The target is the protein component of ribonuclease P from Spirochaetota.

Target sequence: MVKLKRIQNKNTILQLLSKSSIFRGKKYRIHFKKGEEDFSYAISVSKHLGNAVKRNREKRWVRSIFYKYRFDINSGANVFIIIKQAGGLYTEAENEIFGFIKENFK

Starting minibinder: MSEKTKRMVAAKRRELMAKLEALQREARAKPKDPHLLERLAKILIKYYPYLDDQMQDELSAYTRQFIAAEAQ

The predicted pose of the binder on its target:
Amino acid sequence: MVKLKRIQNKNTILQLLSKSSIFRGKKYRIHFKKGEEDFSYAISVSKHLGNAVKRNREKRWVRSIFYKYRFDINSGANVFIIIKQAGGLYTEAENEIFGFIKENFK
Amino acid sequence: MSEKTKRMVAAKRRELMAKLEALQREARAKPKDPHLLERLAKILIKYYPYLDDQMQDELSAYTRQFIAAEAQ
């Protein structure tokens, strides 16, 4: 099983934003590039979506969902998640991210 | 989206354009400066989430061209 890690290098994010596969969801835009040993991700949420408490909650939702479905992630990648809108139902966010995982990481 | 939020987003988008212009001018003056890609990465990380999907696609294309020119 692949390990879940956080992206530490800004150059990795630069490369993802320049050229990568893109999952275009209602709540999330996800840049990803497969071919890594681990599943490494970073989460972006702009300040116009809420205060720090609200933005941190959005990040926690993404982290919790990836952790919940970690055994469904069968290959490594670099992944950059952009939160397009705040709020909504956790179950809808969960379904969108699980859809991303199922489509791309079976 | 409130009018206040719309003004913040518009301001962030104008800031982005100014920073990209400044980066382009610096790249012409100091080709192959090793810090240019790091500066571009910081700009993208900060401003990318203020853009809509079309603007994000355009910025990704610009970034790809910038990286290619620096690698030469």
């Amino acid at each position: 099983m692949v390990k879940l890690k956080r992206i530490q290098n800004k150059n990795t994010i630069l490369q993802l934003l320049s050229k990568s596969s893109i999952f275009r969801g209602k709540k999330y835009r996800i840049h990803f590039k497969k071919g890594e040993e681990d599943f490494s991700y970073a989460i972006s949420v702009s300040k116009h979506l809420g205060n720090a408490v609200k933005r941190n909650r959005e990040k926690r939702w993404v982290r919790s969902i990836f952790y919940k479905y970690r055994f469904d992630i069968n290959s490594g990648a670099n992944v950059f998640i952009i939160i397009k809108q705040a709020g909504g139902l956790y179950t809808e966010a969960e379904n969108e991210i699980f859809g991303f995982i199922k489509e791309n990481f079976k | 989206m409130s009018e206040k939020t719309k003004r913040m987003v518009a301001a962030k988008r104008r800031e982005l354009m100014a920073k990209l212009e400044a980066l382009q001018r610096e790249a012409r003056a100091k080709p192959k400066d090793p810090h240019l890609l790091e500066r571009l990465a910081k700009i993208l990380i900060k401003y990318y989430p203020y853009l809509d999907d079309q603007m994000q696609d355009e910025l990704s294309a610009y970034t790809r061209q910038f990286i290619a020119a620096e690698a030469q």

All structures and binding outcomes here are computational predictions, and none comes from an assay.

The first round makes Y50W and D57A in the binder. On helix 2, Y50 lies against target S46 and H48 and hydrogen-bonds to the K47 backbone, while D57, on helix 3, forms salt bridges with target R24 and R29. The pair is predicted to impair binding severely. W50 touches only K47 and A57 has no stable partner, so the loss of polar anchors at two sites is the likely cause.

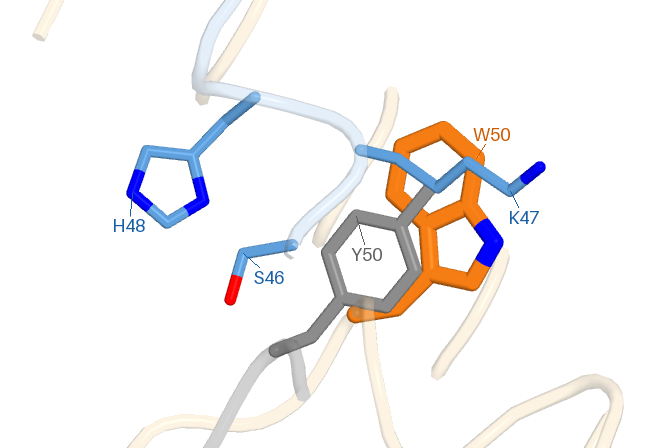
Y50W beside target S46, K47 and H48, with the old side chain gray, the new one orange and target residues blue. These views use one predicted model apiece and draw its polar contacts as dashes; a bond that most other predictions lack is treated as absent in the text.

The starting design remains the incumbent and receives Q56G and T63Q, both on helix 3. Q56 hydrogen-bonds to target R29, and T63 rests on target S18. The result is far inferior by the score. Q63 reaches target L17 and the L14 backbone, but G56 scarcely meets R29, and glycine may also destabilize the helix.

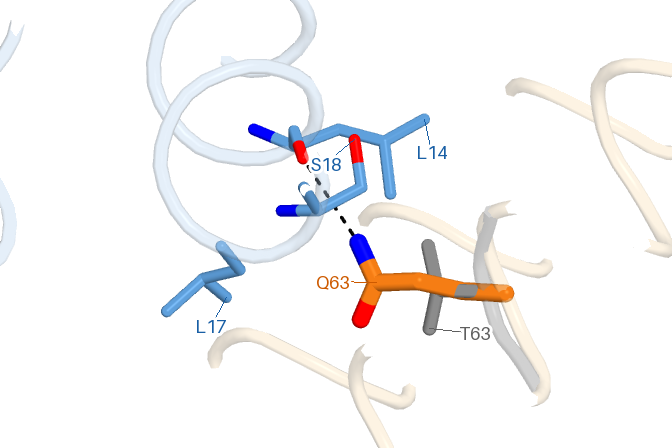
T63Q with target L14, L17 and S18.

Round three combines T5I, I45A and Y50F. T5, on helix 1, contacts target H48; I45, on helix 2, lies against target K10 and I13; and Y50 bonds to the target backbone. Predicted binding deteriorates sharply, and no reliable bound arrangement emerges. Removing both the hydrophobic bulk of I45 and the hydroxyl of Y50 may be responsible, although the three effects cannot be separated.

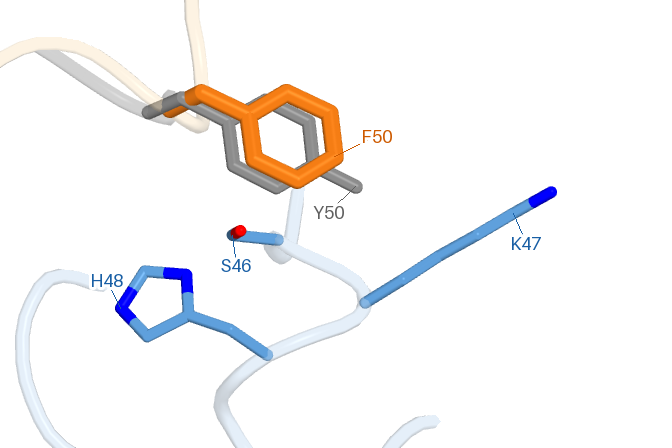
Y50F with target S46, K47 and H48.

Y50L is next paired with I67Y, which replaces a helix 3 residue resting on target L14. This variant is inferior by the score. Y67 adds a hydrogen bond to target Q15, and L50 still covers target S46 and H48, but leucine cannot bond to the K47 backbone. Shape alone may be insufficient at position 50.

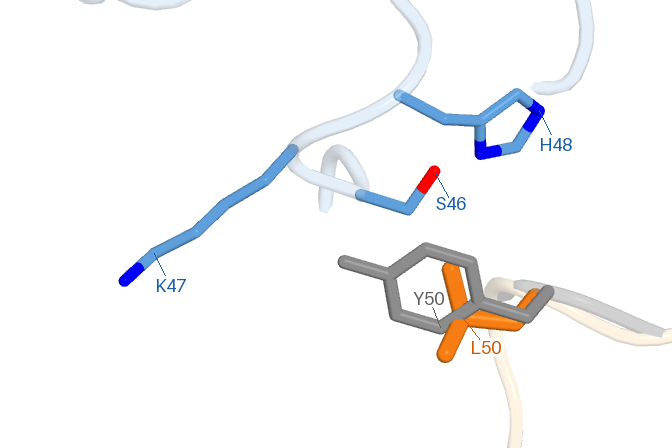
Y50L with target S46, K47 and H48.

In round five, D57W and S60I replace the aspartate paired with target R24 and R29 and a helix 3 serine bonded to the target L17 backbone. A large impairment of binding is predicted. W57 spreads over I22 and both arginines, and I60 leans on L17, yet nonpolar contact apparently fails to repay the lost salt bridges and hydrogen bond.

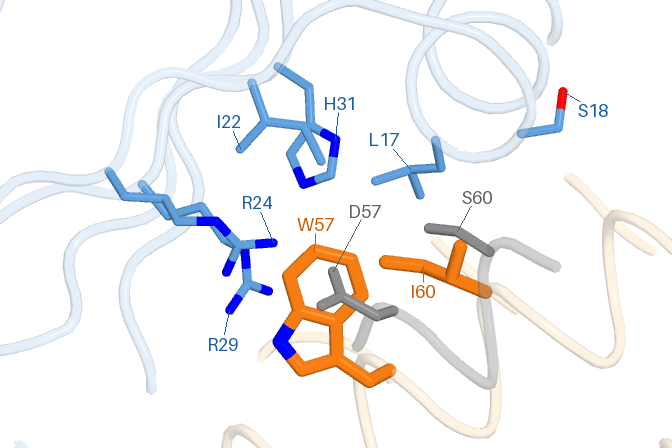
D57W and S60I with target L17, I22, R24 and R29.

T5A and V9Y alter two helix 1 residues that touch target H48. By the score, the variant falls far below the incumbent. A5 loses contact, while Y9 hydrogen-bonds to H48. Binder Y50 also gives up its bond to the target K47 backbone, suggesting that the larger residue at position 9 disturbs this site.

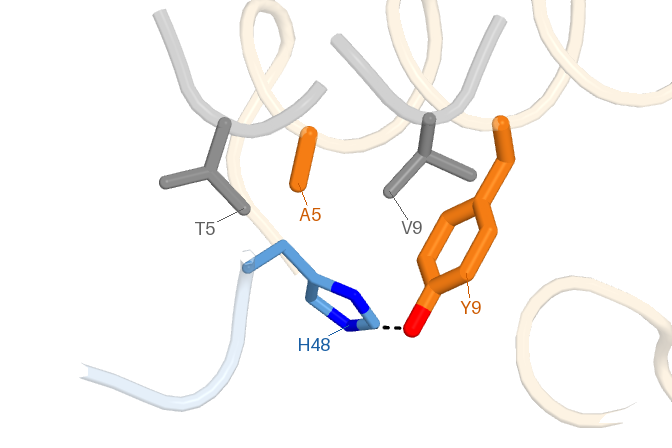
V9Y and T5A with target H48.

Round seven introduces T5S, L37E and L40F. T5 touches target H48, while on helix 2 L37 grazes target L14 and L40 sits against it. Together they are predicted to impair binding. S5 bonds to the H48 backbone, F40 keeps L14, and E37 only brushes target N11 and L14. These contacts offer no clear explanation.

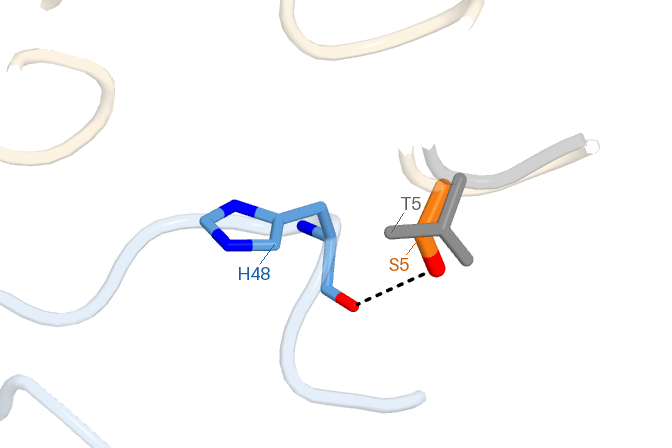
T5S with target H48.

L37R and D53E follow, changing the leucine at the edge of target L14 and a helix 3 aspartate that pairs with target R29 and K84. The pair is predicted to improve binding and becomes the incumbent. R37 settles onto L14, and E53 keeps both salt bridges while adding one to target R24. Longer side chains probably help at these sites, with glutamate reaching further into the basic cluster, though neither substitution is tested alone.

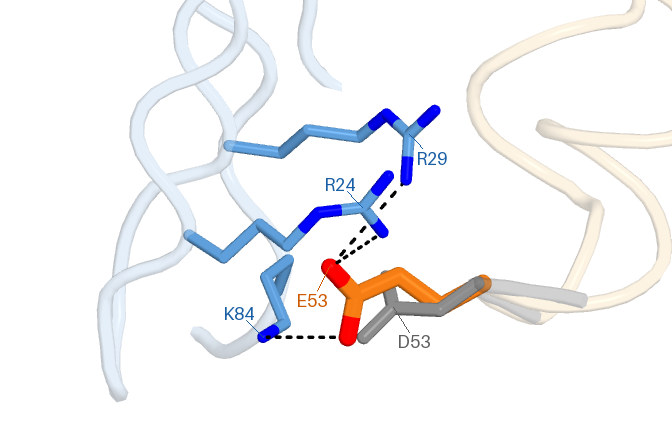
D53E with target R24, R29 and K84.

Round nine makes K19A, K42E and E70I in that binder. Its K19 and E70, on helices 1 and 3, have no persistent target contact, whereas K42, on helix 2, lies against target K10. The variant is superior by the score, and all three substitutions are carried forward. E42 forms a salt bridge with K10, plausibly turning repulsion into attraction. A19 and I70 remain off the interface, but could contribute indirectly.

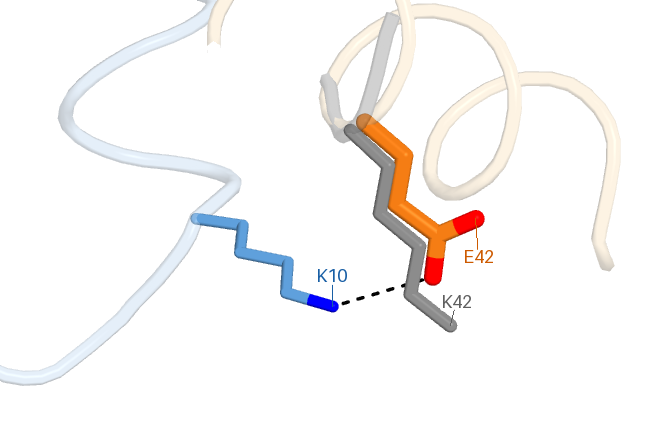
K42E with target K10.

E42D and E53M then alter the glutamates paired with target K10 and with target R24, R29 and K84. Binding is predicted to be greatly impaired. The shorter D42 keeps its salt bridge but no longer lies along K10, and M53 merely touches R24. Leaving the basic cluster without one of its counter-charges is probably the heavier cost.

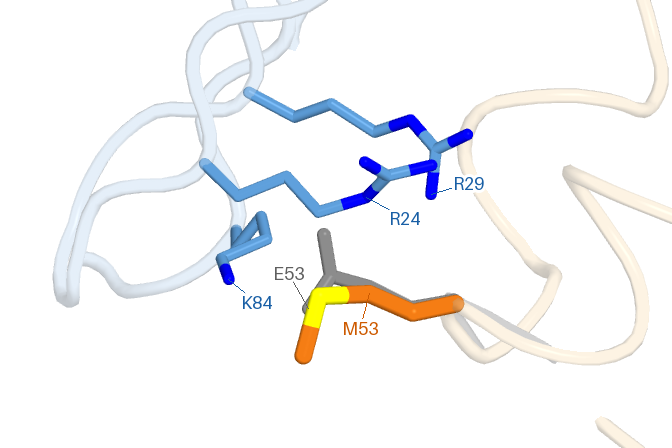
E53M with target R24, R29 and K84.

Round eleven applies T5A and T63S to the threonines touching target H48 and S18, respectively. This design is superior by the score and replaces the incumbent. S63 gains a hydrogen bond to S18, perhaps because serine can orient its hydroxyl more freely, while A5 retains only marginal contact with H48. The tolerance of T5A here points toward V9Y as the difficulty in round six, although the backgrounds differ.

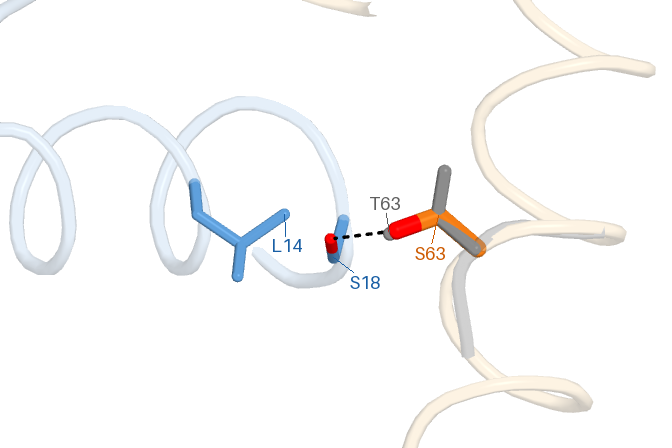
T63S with target L14 and S18.

P49R and R64A come next. P49, on helix 2, rests on target S46 and bonds to it through the backbone; R64, on helix 3, covers target S18 and K19 and bonds to the S18 backbone. The prediction is impaired binding. R49 finds backbone bonds to target V45 and K47 but brings positive charge near K47 and target R55, and A64 nearly leaves S18. Both repulsion and lost contact may contribute.

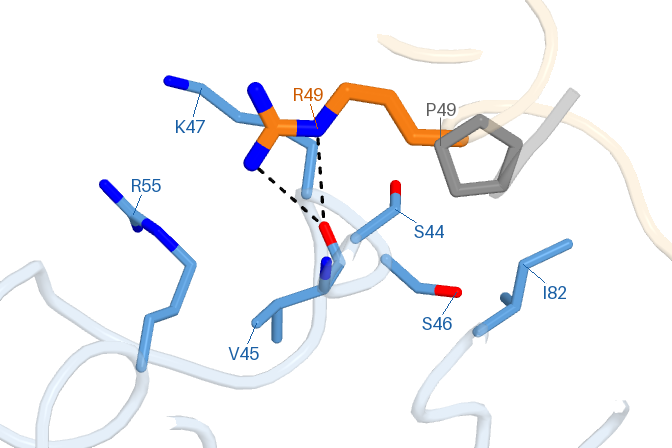
P49R with target S44, V45, S46, K47 and R55.

Round thirteen brings together L44Y, D57A and S60D. L44, on helix 2, contacts target L17, S60 bonds to that residue's backbone, and D57 pairs with target R24 and R29. The design is markedly inferior by the score and has no dependable placement on the target. A bulkier ring and a new charge may crowd L17 just as the salt bridges are removed.

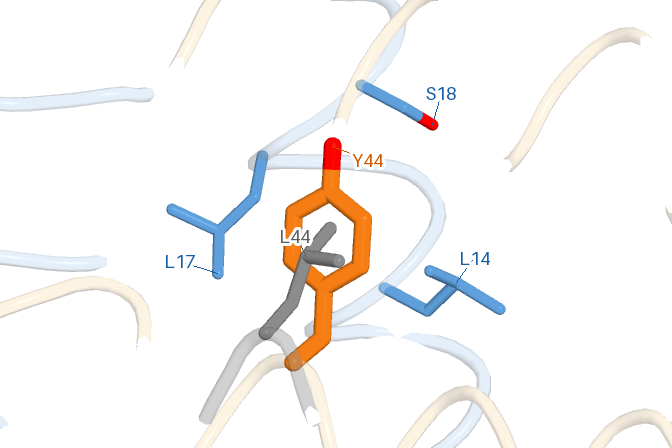
L44Y with target L14, L17 and S18.

Y50L, Q56N and R64Y replace the residues bonded to the target backbone at K47 and S18, along with the glutamine lying on target R29. The combination is predicted to impair binding. N56 keeps R29 and Y64 still covers target S18 and K19, but L50 hardly reaches target S46 and H48. Both backbone bonds disappear, which may account for the decline.

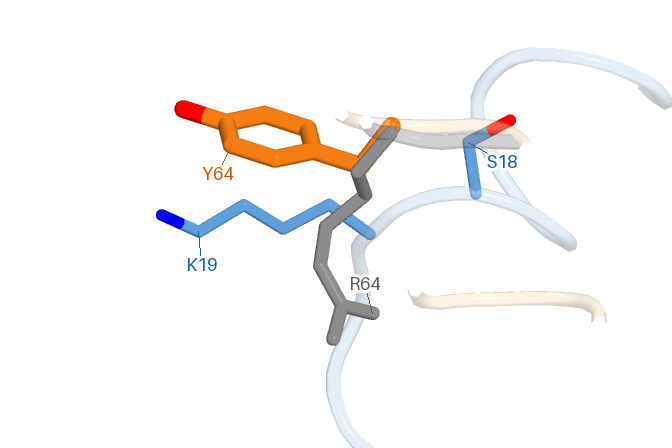
R64Y with target S18 and K19.

In round fifteen, L40V shortens a residue on target L14, and Q56E acidifies the one on target R29. The incumbent proves superior by the score. V40 keeps L14, although binder R37 loses it, and E56 forms salt bridges with target R24, R29 and K84. Binder Y48, however, loses its hydrogen bonds to target R29 and H31, so the added acid may compete with an existing network.

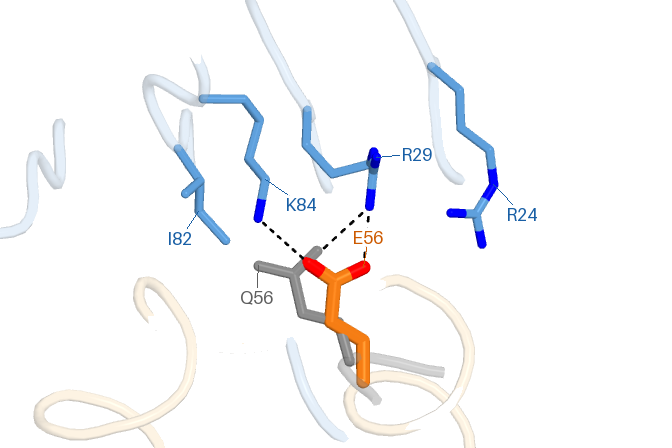
Q56E with target R24, R29, I82 and K84.

E38Q and Y48P both fall on helix 2. E38 only skims target K10, whereas Y48 contacts target L17, H31 and I82 and hydrogen-bonds to R29 and H31. Predicted binding suffers heavily. Q38 has no lasting contact, and P48 keeps just a trace of I82. Proline supplies neither the ring nor the hydroxyl and can distort a helix, making it the likelier cause.

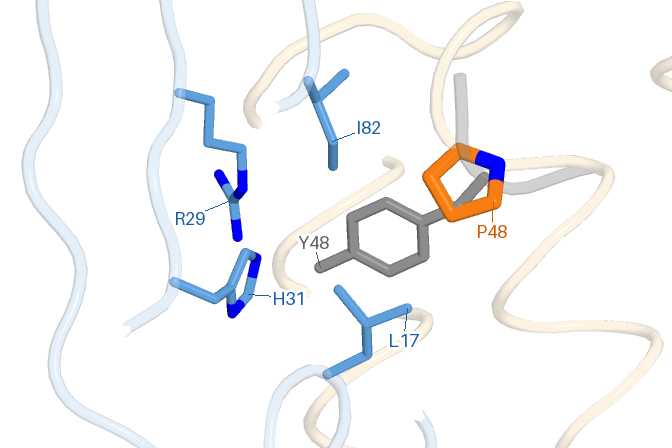
Y48P with target L17, R29, H31 and I82.

Round seventeen tests R37S and S63Q. In the incumbent, R37 bonds to target N11 and rests on L14, and S63 bonds to target S18. The variant is greatly inferior by the score. Q63 bonds to the L14 and S18 backbones, but S37 loses the target, and binder L40 and E42 release target L14 and K10. This end of helix 2 appears to loosen.

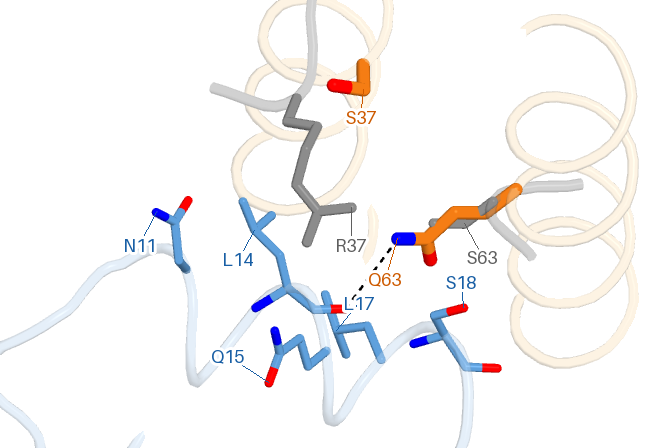
S63Q and R37S with target N11, L14, L17 and S18.

R37E, P49R and E53R change the residues that engage target N11 and L14, target S46, and the target's basic cluster, respectively. They are predicted to impair binding substantially. E37 keeps N11 but loses L14, and R49 bonds to target S44. R53 exchanges its salt bridges for a like charge beside target R24, probably the main penalty.

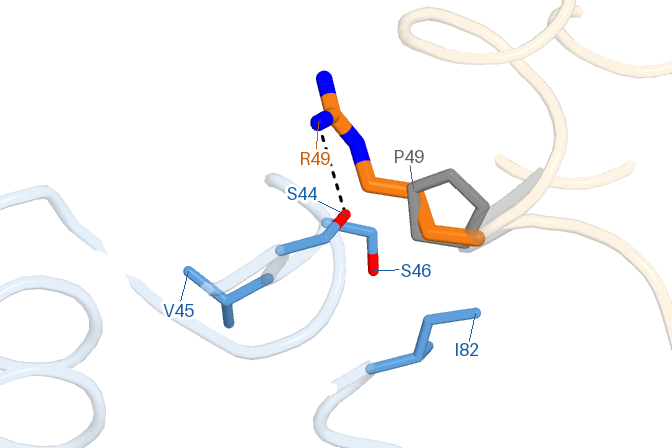
P49R with target S44, V45 and S46.

Round nineteen makes E38I and Q56D, at residues that graze target K10 and lie on target R29. The score places the variant well below the incumbent. I38 makes no sustained contact, while D56 pairs with R29 and bonds to target H31. As with Q56E, binder Y48 loses its bonds to both residues, which again suggests competition.

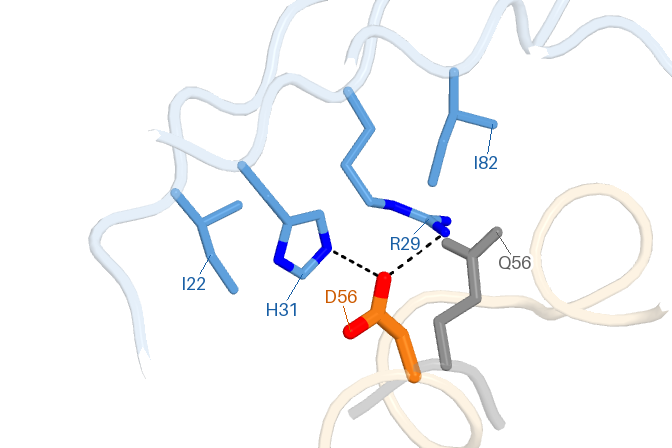
Q56D with target I22, R29, H31 and I82.

The best design is therefore that of round eleven, carrying T5A, K19A, L37R, K42E, D53E, T63S and E70I. It is far superior to the starting design by the score, and its interface is predicted with confidence.

Final minibinder: MSEKAKRMVAAKRRELMAALEALQREARAKPKDPHLRERLAEILIKYYPYLDEQMQDELSAYSRQFIAAIAQ

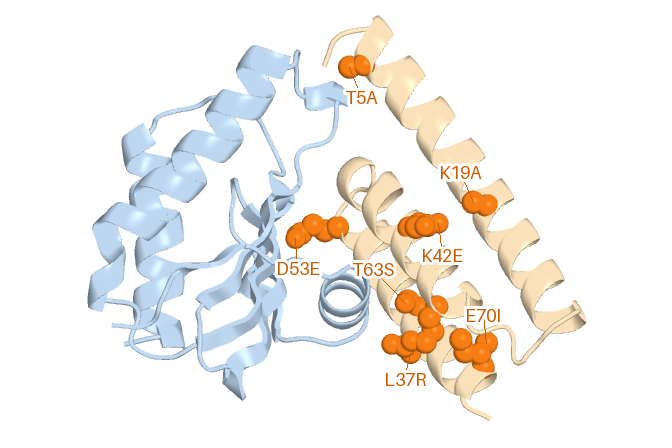
The final complex, with the target pale blue, the binder pale orange and side chains that differ from the start as orange spheres.

Because every round changes several residues, preferences at single positions remain inferences. The predictions favor a binder whose helices 2 and 3 carry the interface, with L40, A41, L44, I45 and I67 covering the target helix around I13, L14 and L17. They favor tyrosines at 48 and 50, each supplying both a ring and a hydrogen bond, with P49 between them and M8 and V9 against target H48. Acids suit specific positions: E42 opposite target K10, and E53 and D57 opposite the cluster of R24, R29 and K84. Along the target helix, the preferred polar contacts come from the long arginines at 37 and 64 and the small serines at 60 and 63.

The predictions disfavor positive charge at 49 or 53, nonpolar residues at 53 or 57, replacement of either tyrosine, and probably extra bulk at 9, 44 or 63. Even on this basic surface, position 56 appears best left as a neutral glutamine, since acids there gain salt bridges while Y48 loses its hydrogen bonds to target R29 and H31.